Client: My target is an aldolase from Alphaproteobacteria, possibly just one domain of it: MPNKKLSTTHEVNHALMTELEFKAVARRNKLLGYWLGDMMGLDEAAAEDYAIQVVYSDLEEPGDEDVIRKVMADIGENNLDVSEENIRQELDHLIRVARGQIEDESQ

My starting design is this minibinder: MSPERRRVLDAISEALRELPKSKAKQATKNLIARLLHELRQKALDVDESSPDAVYTLTKYLYFVRFAMPIIFQ

The two are predicted to dock like this:
């Protein structure tokens, strides 16, 4: 019979908070991808694929700079009227939305 | 090989085995397979002497674990 350890309970709570934040950041990046995909006129399947690539792009650096770099390049290639400041504001909005969604799903 | 790298590589292998069973569109499955193969190479290339190695490998592991439920619903 496996034993529950007191330090394991503390470590599980820390790991769960970290995992929930990773889920929230991934969800935020997916939402950003759908938001931009709609502006690019992508159909539902292409928007989903674009959103997956946005999520993947955030793996190299701490913070949001790799995802911002990717989406700003895509914005330029698609001649969208969206500034880097607009993206930073949208990320701030979407992380709050994503955290709420992840919290609701974890209950 | 470190246990962190092993966990990432094992998670990628499992995801690649499960991917053909997914109900996602074939184009999406092809994309995810390509990304998982790229991530596998990134995980193999992590410098274990770097102070950031554990954090980086942990991010990779969470991406794989996060992507599986979203992709396979």
């Amino acid at each position: 019979m496996p034993n529950k350890k007191l330090s394991t309970t503390h470590e599980v709570n820390h790991a769960l908070m970290t995992e929930l934040e990773f889920k929230a950041v991934a969800r935020r990046n997916k939402l950003l991808g759908y938001w931009l995909g709609d502006m690019m006129g992508l159909d539902e399947a292409a928007a989903e694929d674009y959103a997956i690539q946005v999520v993947y792009s955030d793996l190299e650096e701490p913070g949001d700079e790799d995802v911002i770099r990717k989406v700003m390049a895509d914005i330029g290639e698609n001649n969208l009227d969206v500034s880097e400041e607009n993206i930073r504001q949208e990320l701030d909005h979407l992380i709050r939305v994503a955290r709420g969604q992840i919290e609701d799903e974890s209950q | 090989m470190s246990p962190e790298r092993r966990r990432v590589l094992d998670a990628i292998s499992e995801a690649l085995r499960e991917l053909p069973k997914s109900k996602a569109k074939q184009a999406t499955k092809n994309l995810i397979a390509r990304l998982l193969h790229e991530l596998r190479q990134k995980a193999l290339d992590v410098d274990e002497s770097s102070p950031d190695a554990v954090y980086t490998l942990t991010k990779y592991l969470y991406f794989v674990r996060f992507a599986m439920p979203i992709i396979f619903q």

How does it sit?

Consultant: All structures and outcomes here are computed, not measured. On the binder's second helix, Thr28 hydrogen-bonds to target Asp49, Leu31 lies against target Asp49, Ile52 and Gln53, Leu35 and Leu39 meet target Tyr56, and Lys42 forms a salt bridge with target Glu60. On its third helix, Lys59, Tyr62 and Phe63 cover target Phe22, Val55, Tyr56 and Leu59 between them.

Client: What does the binder substitution Phe66Trp do?

Consultant: Predicted binding is essentially unchanged. Phe66 touches target Lys23, and the larger ring also reaches target Glu19 and Phe22. The pose shifts and binder Leu39 leaves target Tyr56, so gains and losses may cancel. The starting design remains the parent.

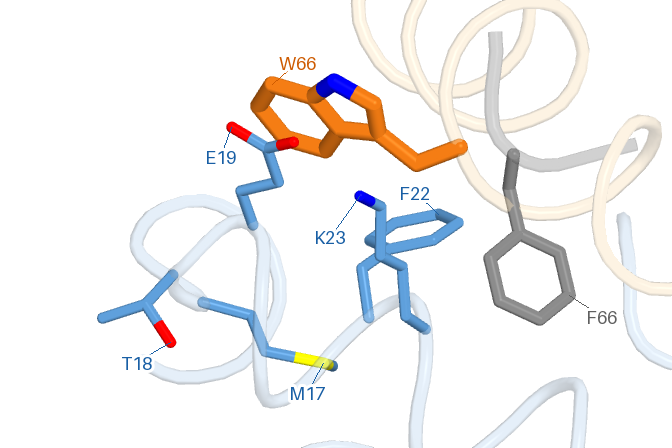
Phe66Trp near target Glu19, Phe22 and Lys23, with the old side chain gray, the new one orange and target residues blue. Each close-up shows one of several predicted models, with close polar atoms joined by dashes; only those that persist from model to model count as bonds in the text.

Client: And Leu31Ile?

Consultant: Predicted binding is greatly reduced. Isoleucine keeps target Asp49 and Ile52 but loses Gln53, and the shifted binder gives up its Thr28 hydrogen bond. Branching next to the backbone may fit this spot poorly.

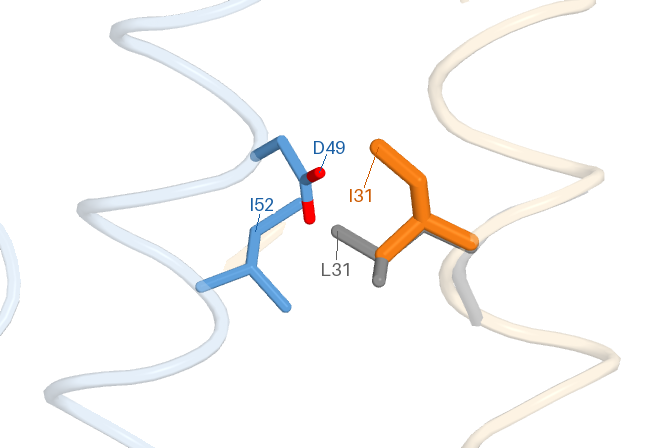
Leu31Ile beside target Asp49 and Ile52.

Client: What about Glu38Ile?

Consultant: This mutant's predicted binding is sharply reduced. Both side chains only graze target Tyr56, so the contacts don't explain the loss.

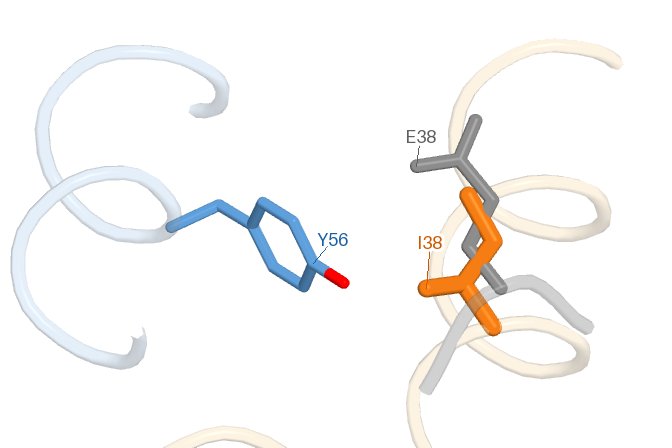
Glu38Ile with target Tyr56.

Client: How does Leu39Trp + Lys59Asn fare?

Consultant: Predicted binding is much reduced. Trp39 adds target Leu59 to its Tyr56 contact, but the pose moves. The short Asn59 loses lysine's packing and its hydrogen bonds to the backbone of target Leu59 and Glu61. Either substitution could be responsible.

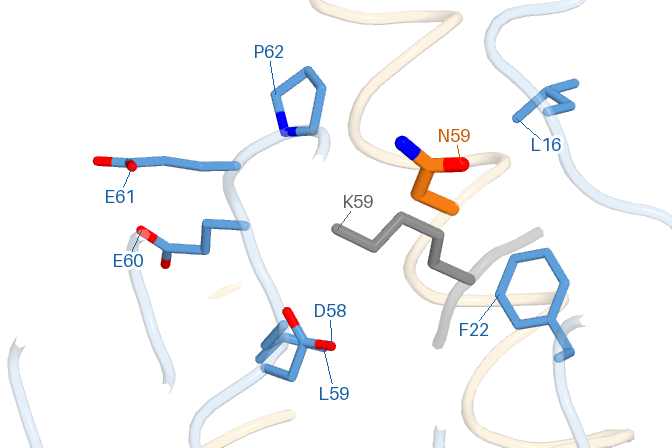
Lys59Asn near target Phe22, Leu59 and Glu61.

Client: Leu31Tyr + Tyr60Asn?

Consultant: The pair leaves predicted binding greatly reduced. In a shifted pose, Tyr31 merely brushes target Gln53, and Asn60 hardly reaches target Leu59, where the tyrosine rests in the parent. Both positions lose packing, so I can't apportion the blame.

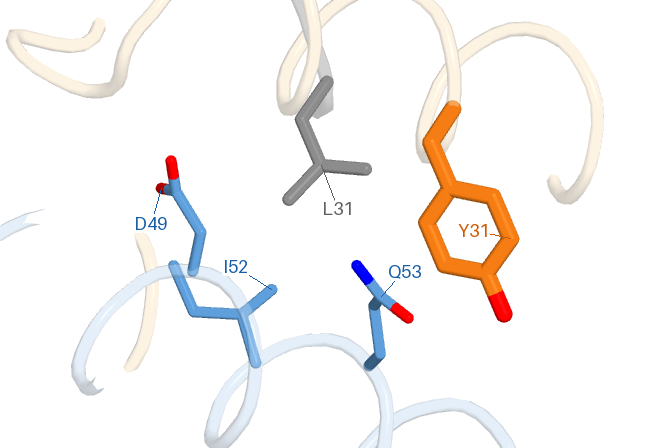
Leu31Tyr with target Asp49, Ile52 and Gln53.

Client: What happens with Thr28Arg + Lys59Arg?

Consultant: Predicted binding is reduced. Arg28 replaces threonine's hydrogen bond with salt bridges to target Glu48 and Asp49. Arg59 still bonds to the target backbone but no longer packs against target Phe22 and Leu59. Lost packing may outweigh the added charge pairing, though neither substitution is isolated.

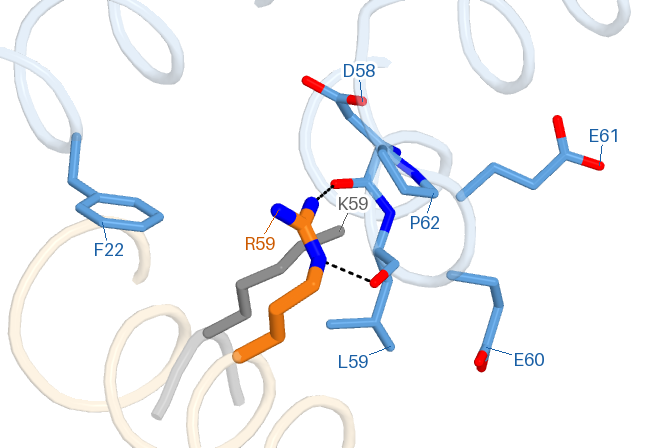
Lys59Arg near target Phe22, Asp58 and Leu59.

Client: And Phe63Val?

Consultant: Here predicted binding is reduced. Phenylalanine spans target Val55, Tyr56 and Leu59, while valine reaches only Leu59. It is probably too small to cover this hydrophobic patch.

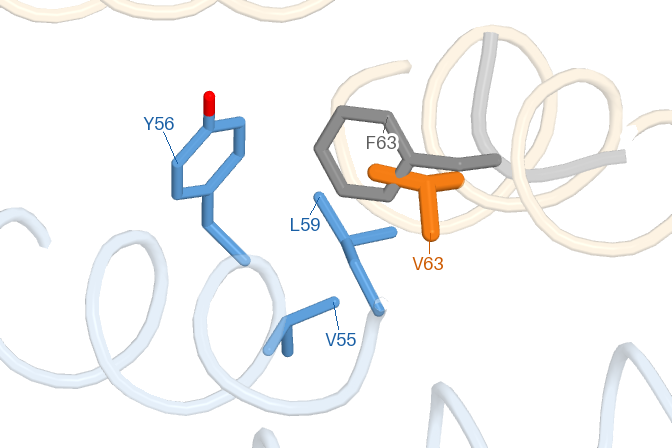
Phe63Val with target Val55, Tyr56 and Leu59.

Client: What of Leu39Lys + Phe66Trp?

Consultant: Together they give strongly reduced predicted binding. Lys39 gains a salt bridge to target Glu60 and Trp66 spreads onto target Thr18, Glu19 and Phe22, but the binder shifts and its Thr28 loses target Asp49. Since Phe66Trp alone is neutral, suspicion falls on the lysine or the combination.

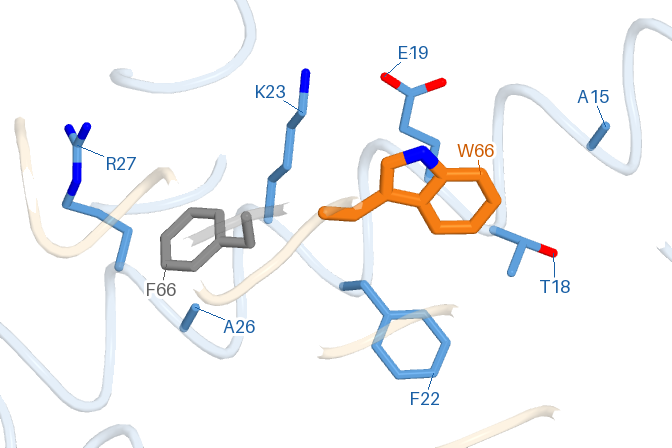
Phe66Trp near target Thr18, Glu19, Phe22 and Lys23.

Client: Leu31Pro?

Consultant: Predicted binding is severely reduced. Proline loses target Gln53, the pose changes, and binder Thr28 switches from target Asp49 to Glu48. Lacking a backbone NH, proline may also distort the helix.

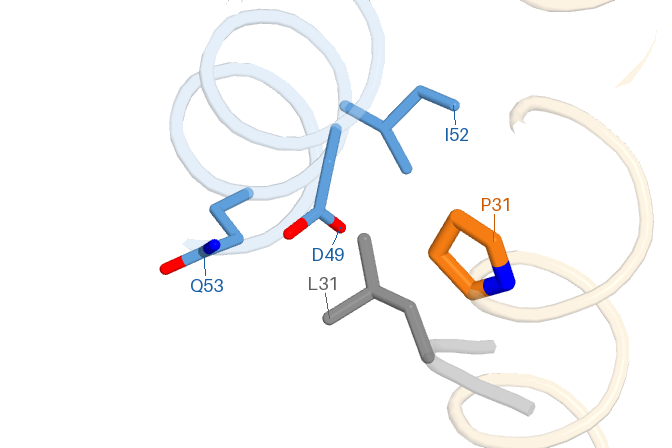
Leu31Pro with target Asp49, Ile52 and Gln53.

Client: How about Leu31Trp?

Consultant: That mutant shows greatly reduced predicted binding. Tryptophan touches target Asp49, Ile52 and Gln53 just as leucine does, although binder Lys25 loses target Ala45. The contacts hardly account for so large a drop, but the results at this position suggest that leucine's particular shape matters.

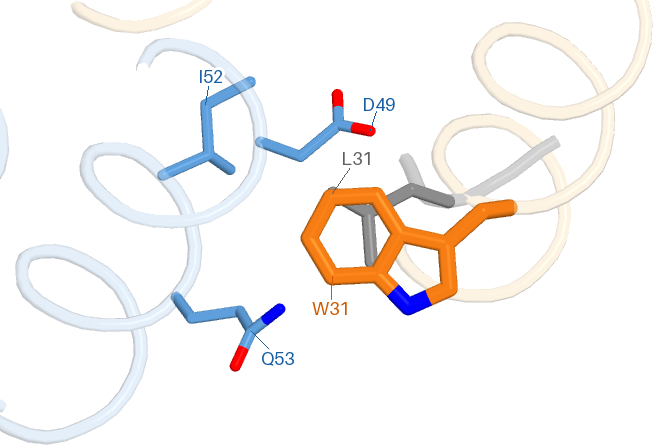
Leu31Trp beside target Asp49, Ile52 and Gln53.

Client: What does Leu57Asn do?

Consultant: Predicted binding is improved, and this mutant becomes the parent. Neither side chain makes lasting contact with the target. However, binder Phe66 moves from target Lys23 to Lys30, Ile52 and Val55. I infer an indirect effect, perhaps on how the third helix settles, that gives the ring more hydrophobic partners.

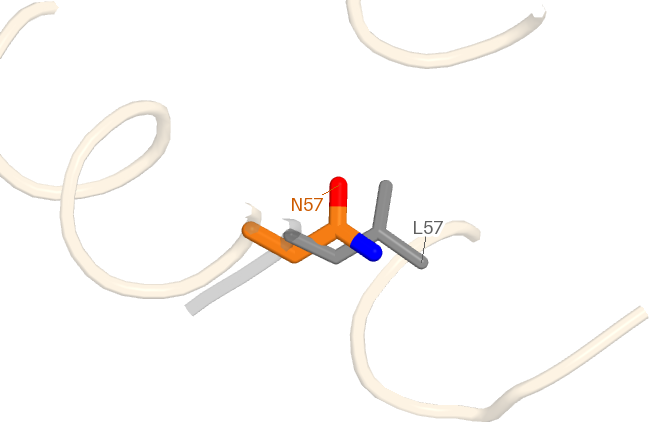
Leu57Asn, with no target residue close enough to draw.

Client: And Tyr60Phe on that parent?

Consultant: Predicted binding is about the same, so Tyr60 stays. Phenylalanine keeps target Leu59 and adds Glu60, while binder Tyr55, Thr58 and Lys59 lose target Phe22. The hydroxyl appears dispensable.

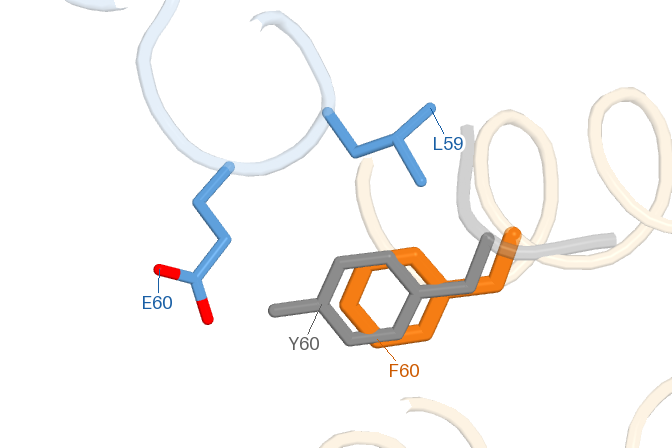
Tyr60Phe with target Leu59 and Glu60.

Client: Leu39Met?

Consultant: Predicted binding is greatly reduced. Methionine keeps target Tyr56 and extends to Leu59, but the pose shifts and binder Tyr55 and Thr58 come off target Phe22. Tryptophan and lysine here also reach that leucine in shifted poses, so longer side chains may unseat the binder.

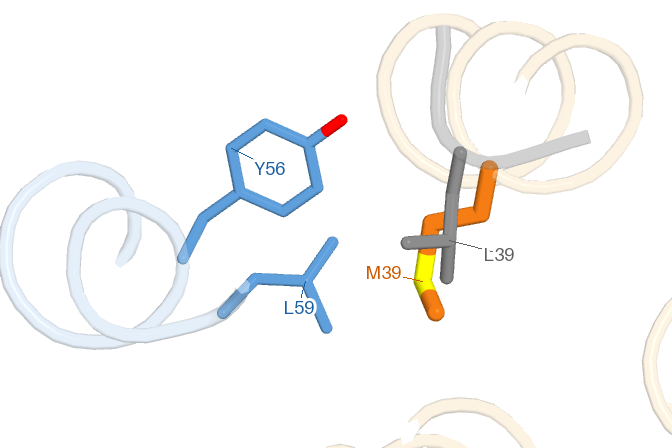
Leu39Met beside target Tyr56 and Leu59.

Client: What about Arg65Tyr + Met68Lys?

Consultant: With this pair, predicted binding is improved, making it the new parent. Neither position steadily touches the target, before or after. Binder Tyr62 gains target Lys23, and binder Lys59 moves a backbone hydrogen bond from target Leu59 to Asp58. The benefit seems indirect, and neither substitution can be credited alone.

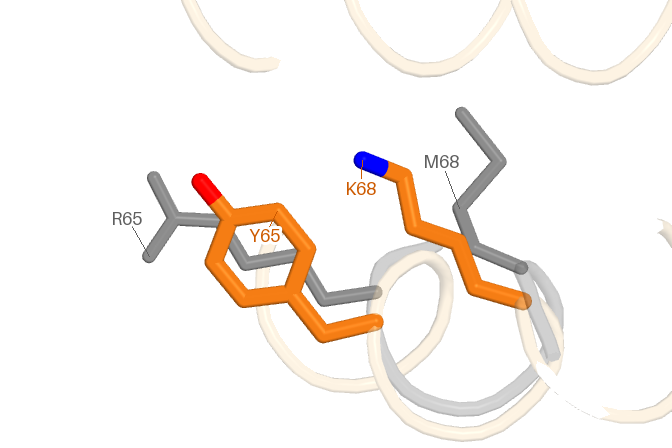
Arg65Tyr + Met68Lys, with no target residue near enough to show.

Client: How does Lys42Glu fare?

Consultant: It leaves predicted binding sharply reduced. Lysine rests on target Tyr56 and pairs with target Glu60, whereas glutamate puts a negative charge beside that acid, where repulsion is likely. The parent's hydrogen bond from binder Glu38 to target Tyr56 also disappears.

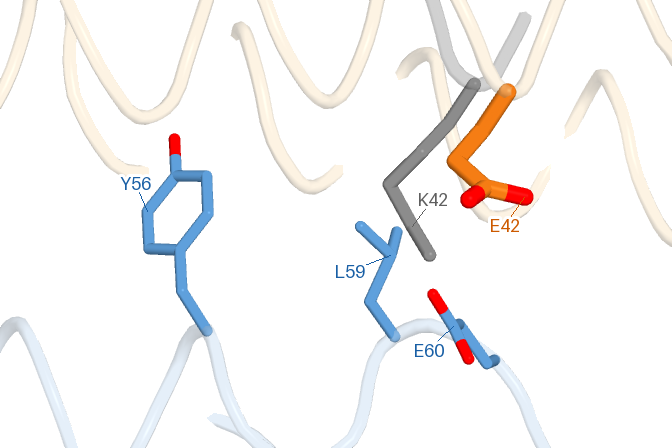
Lys42Glu with target Tyr56, Leu59 and Glu60.

Client: And Ala27Leu?

Consultant: Predicted binding is effectively unchanged, so Ala27 stays. Alanine and leucine both only skim target Asp49, and the extra bulk apparently finds nothing to fill.

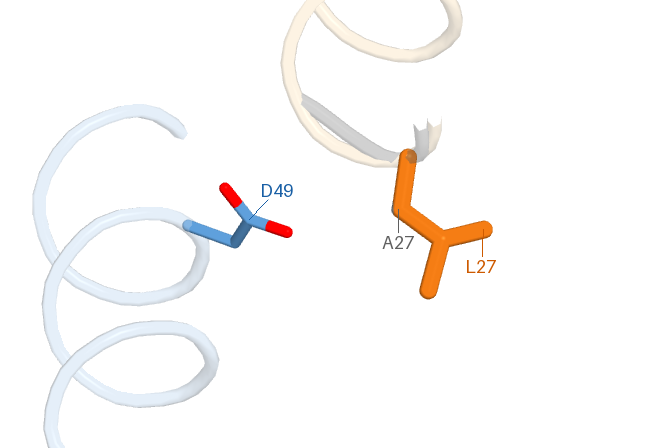
Ala27Leu near target Asp49.

Client: Which design comes out best?

Consultant: The one carrying Leu57Asn + Arg65Tyr + Met68Lys. Its predicted binding is greatly improved over the start, and its modelled interface is confident. Its sequence is: MSPERRRVLDAISEALRELPKSKAKQATKNLIARLLHELRQKALDVDESSPDAVYTNTKYLYFVYFAKPIIFQ

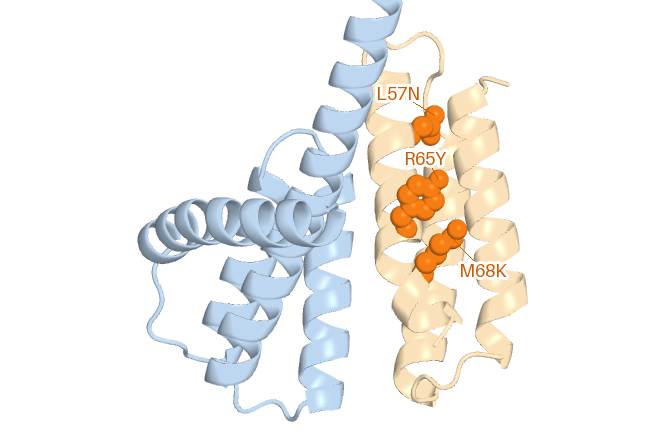
The final complex, with the target pale blue, the binder pale orange and side chains that differ from the start as orange spheres.

Client: So what does this target want from a binder?

Consultant: The predictions favor closely fitted hydrophobic side chains with polar support. That means binder Leu31 against target Asp49, Ile52 and Gln53, Leu39 against target Tyr56, and a large ring like Phe63 across target Val55, Tyr56 and Leu59. Binder position 60 accepts tyrosine or phenylalanine, and Phe66 ends up against target Ile52 and Val55.

Among polar residues, they favor a positive charge at binder position 42 facing target Glu60, and keeping Glu38, which hydrogen-bonds to target Tyr56 in the final design. Binder Thr28 and Lys59 also look worth keeping, though they are only replaced in double mutants.

They disfavor reshaping binder Leu31, lengthening Leu39, shrinking Phe63, making Glu38 hydrophobic or placing an acid at position 42. Extra contacts alone do not ensure better predicted binding, and the gains here come from positions that make no steady contact with the target.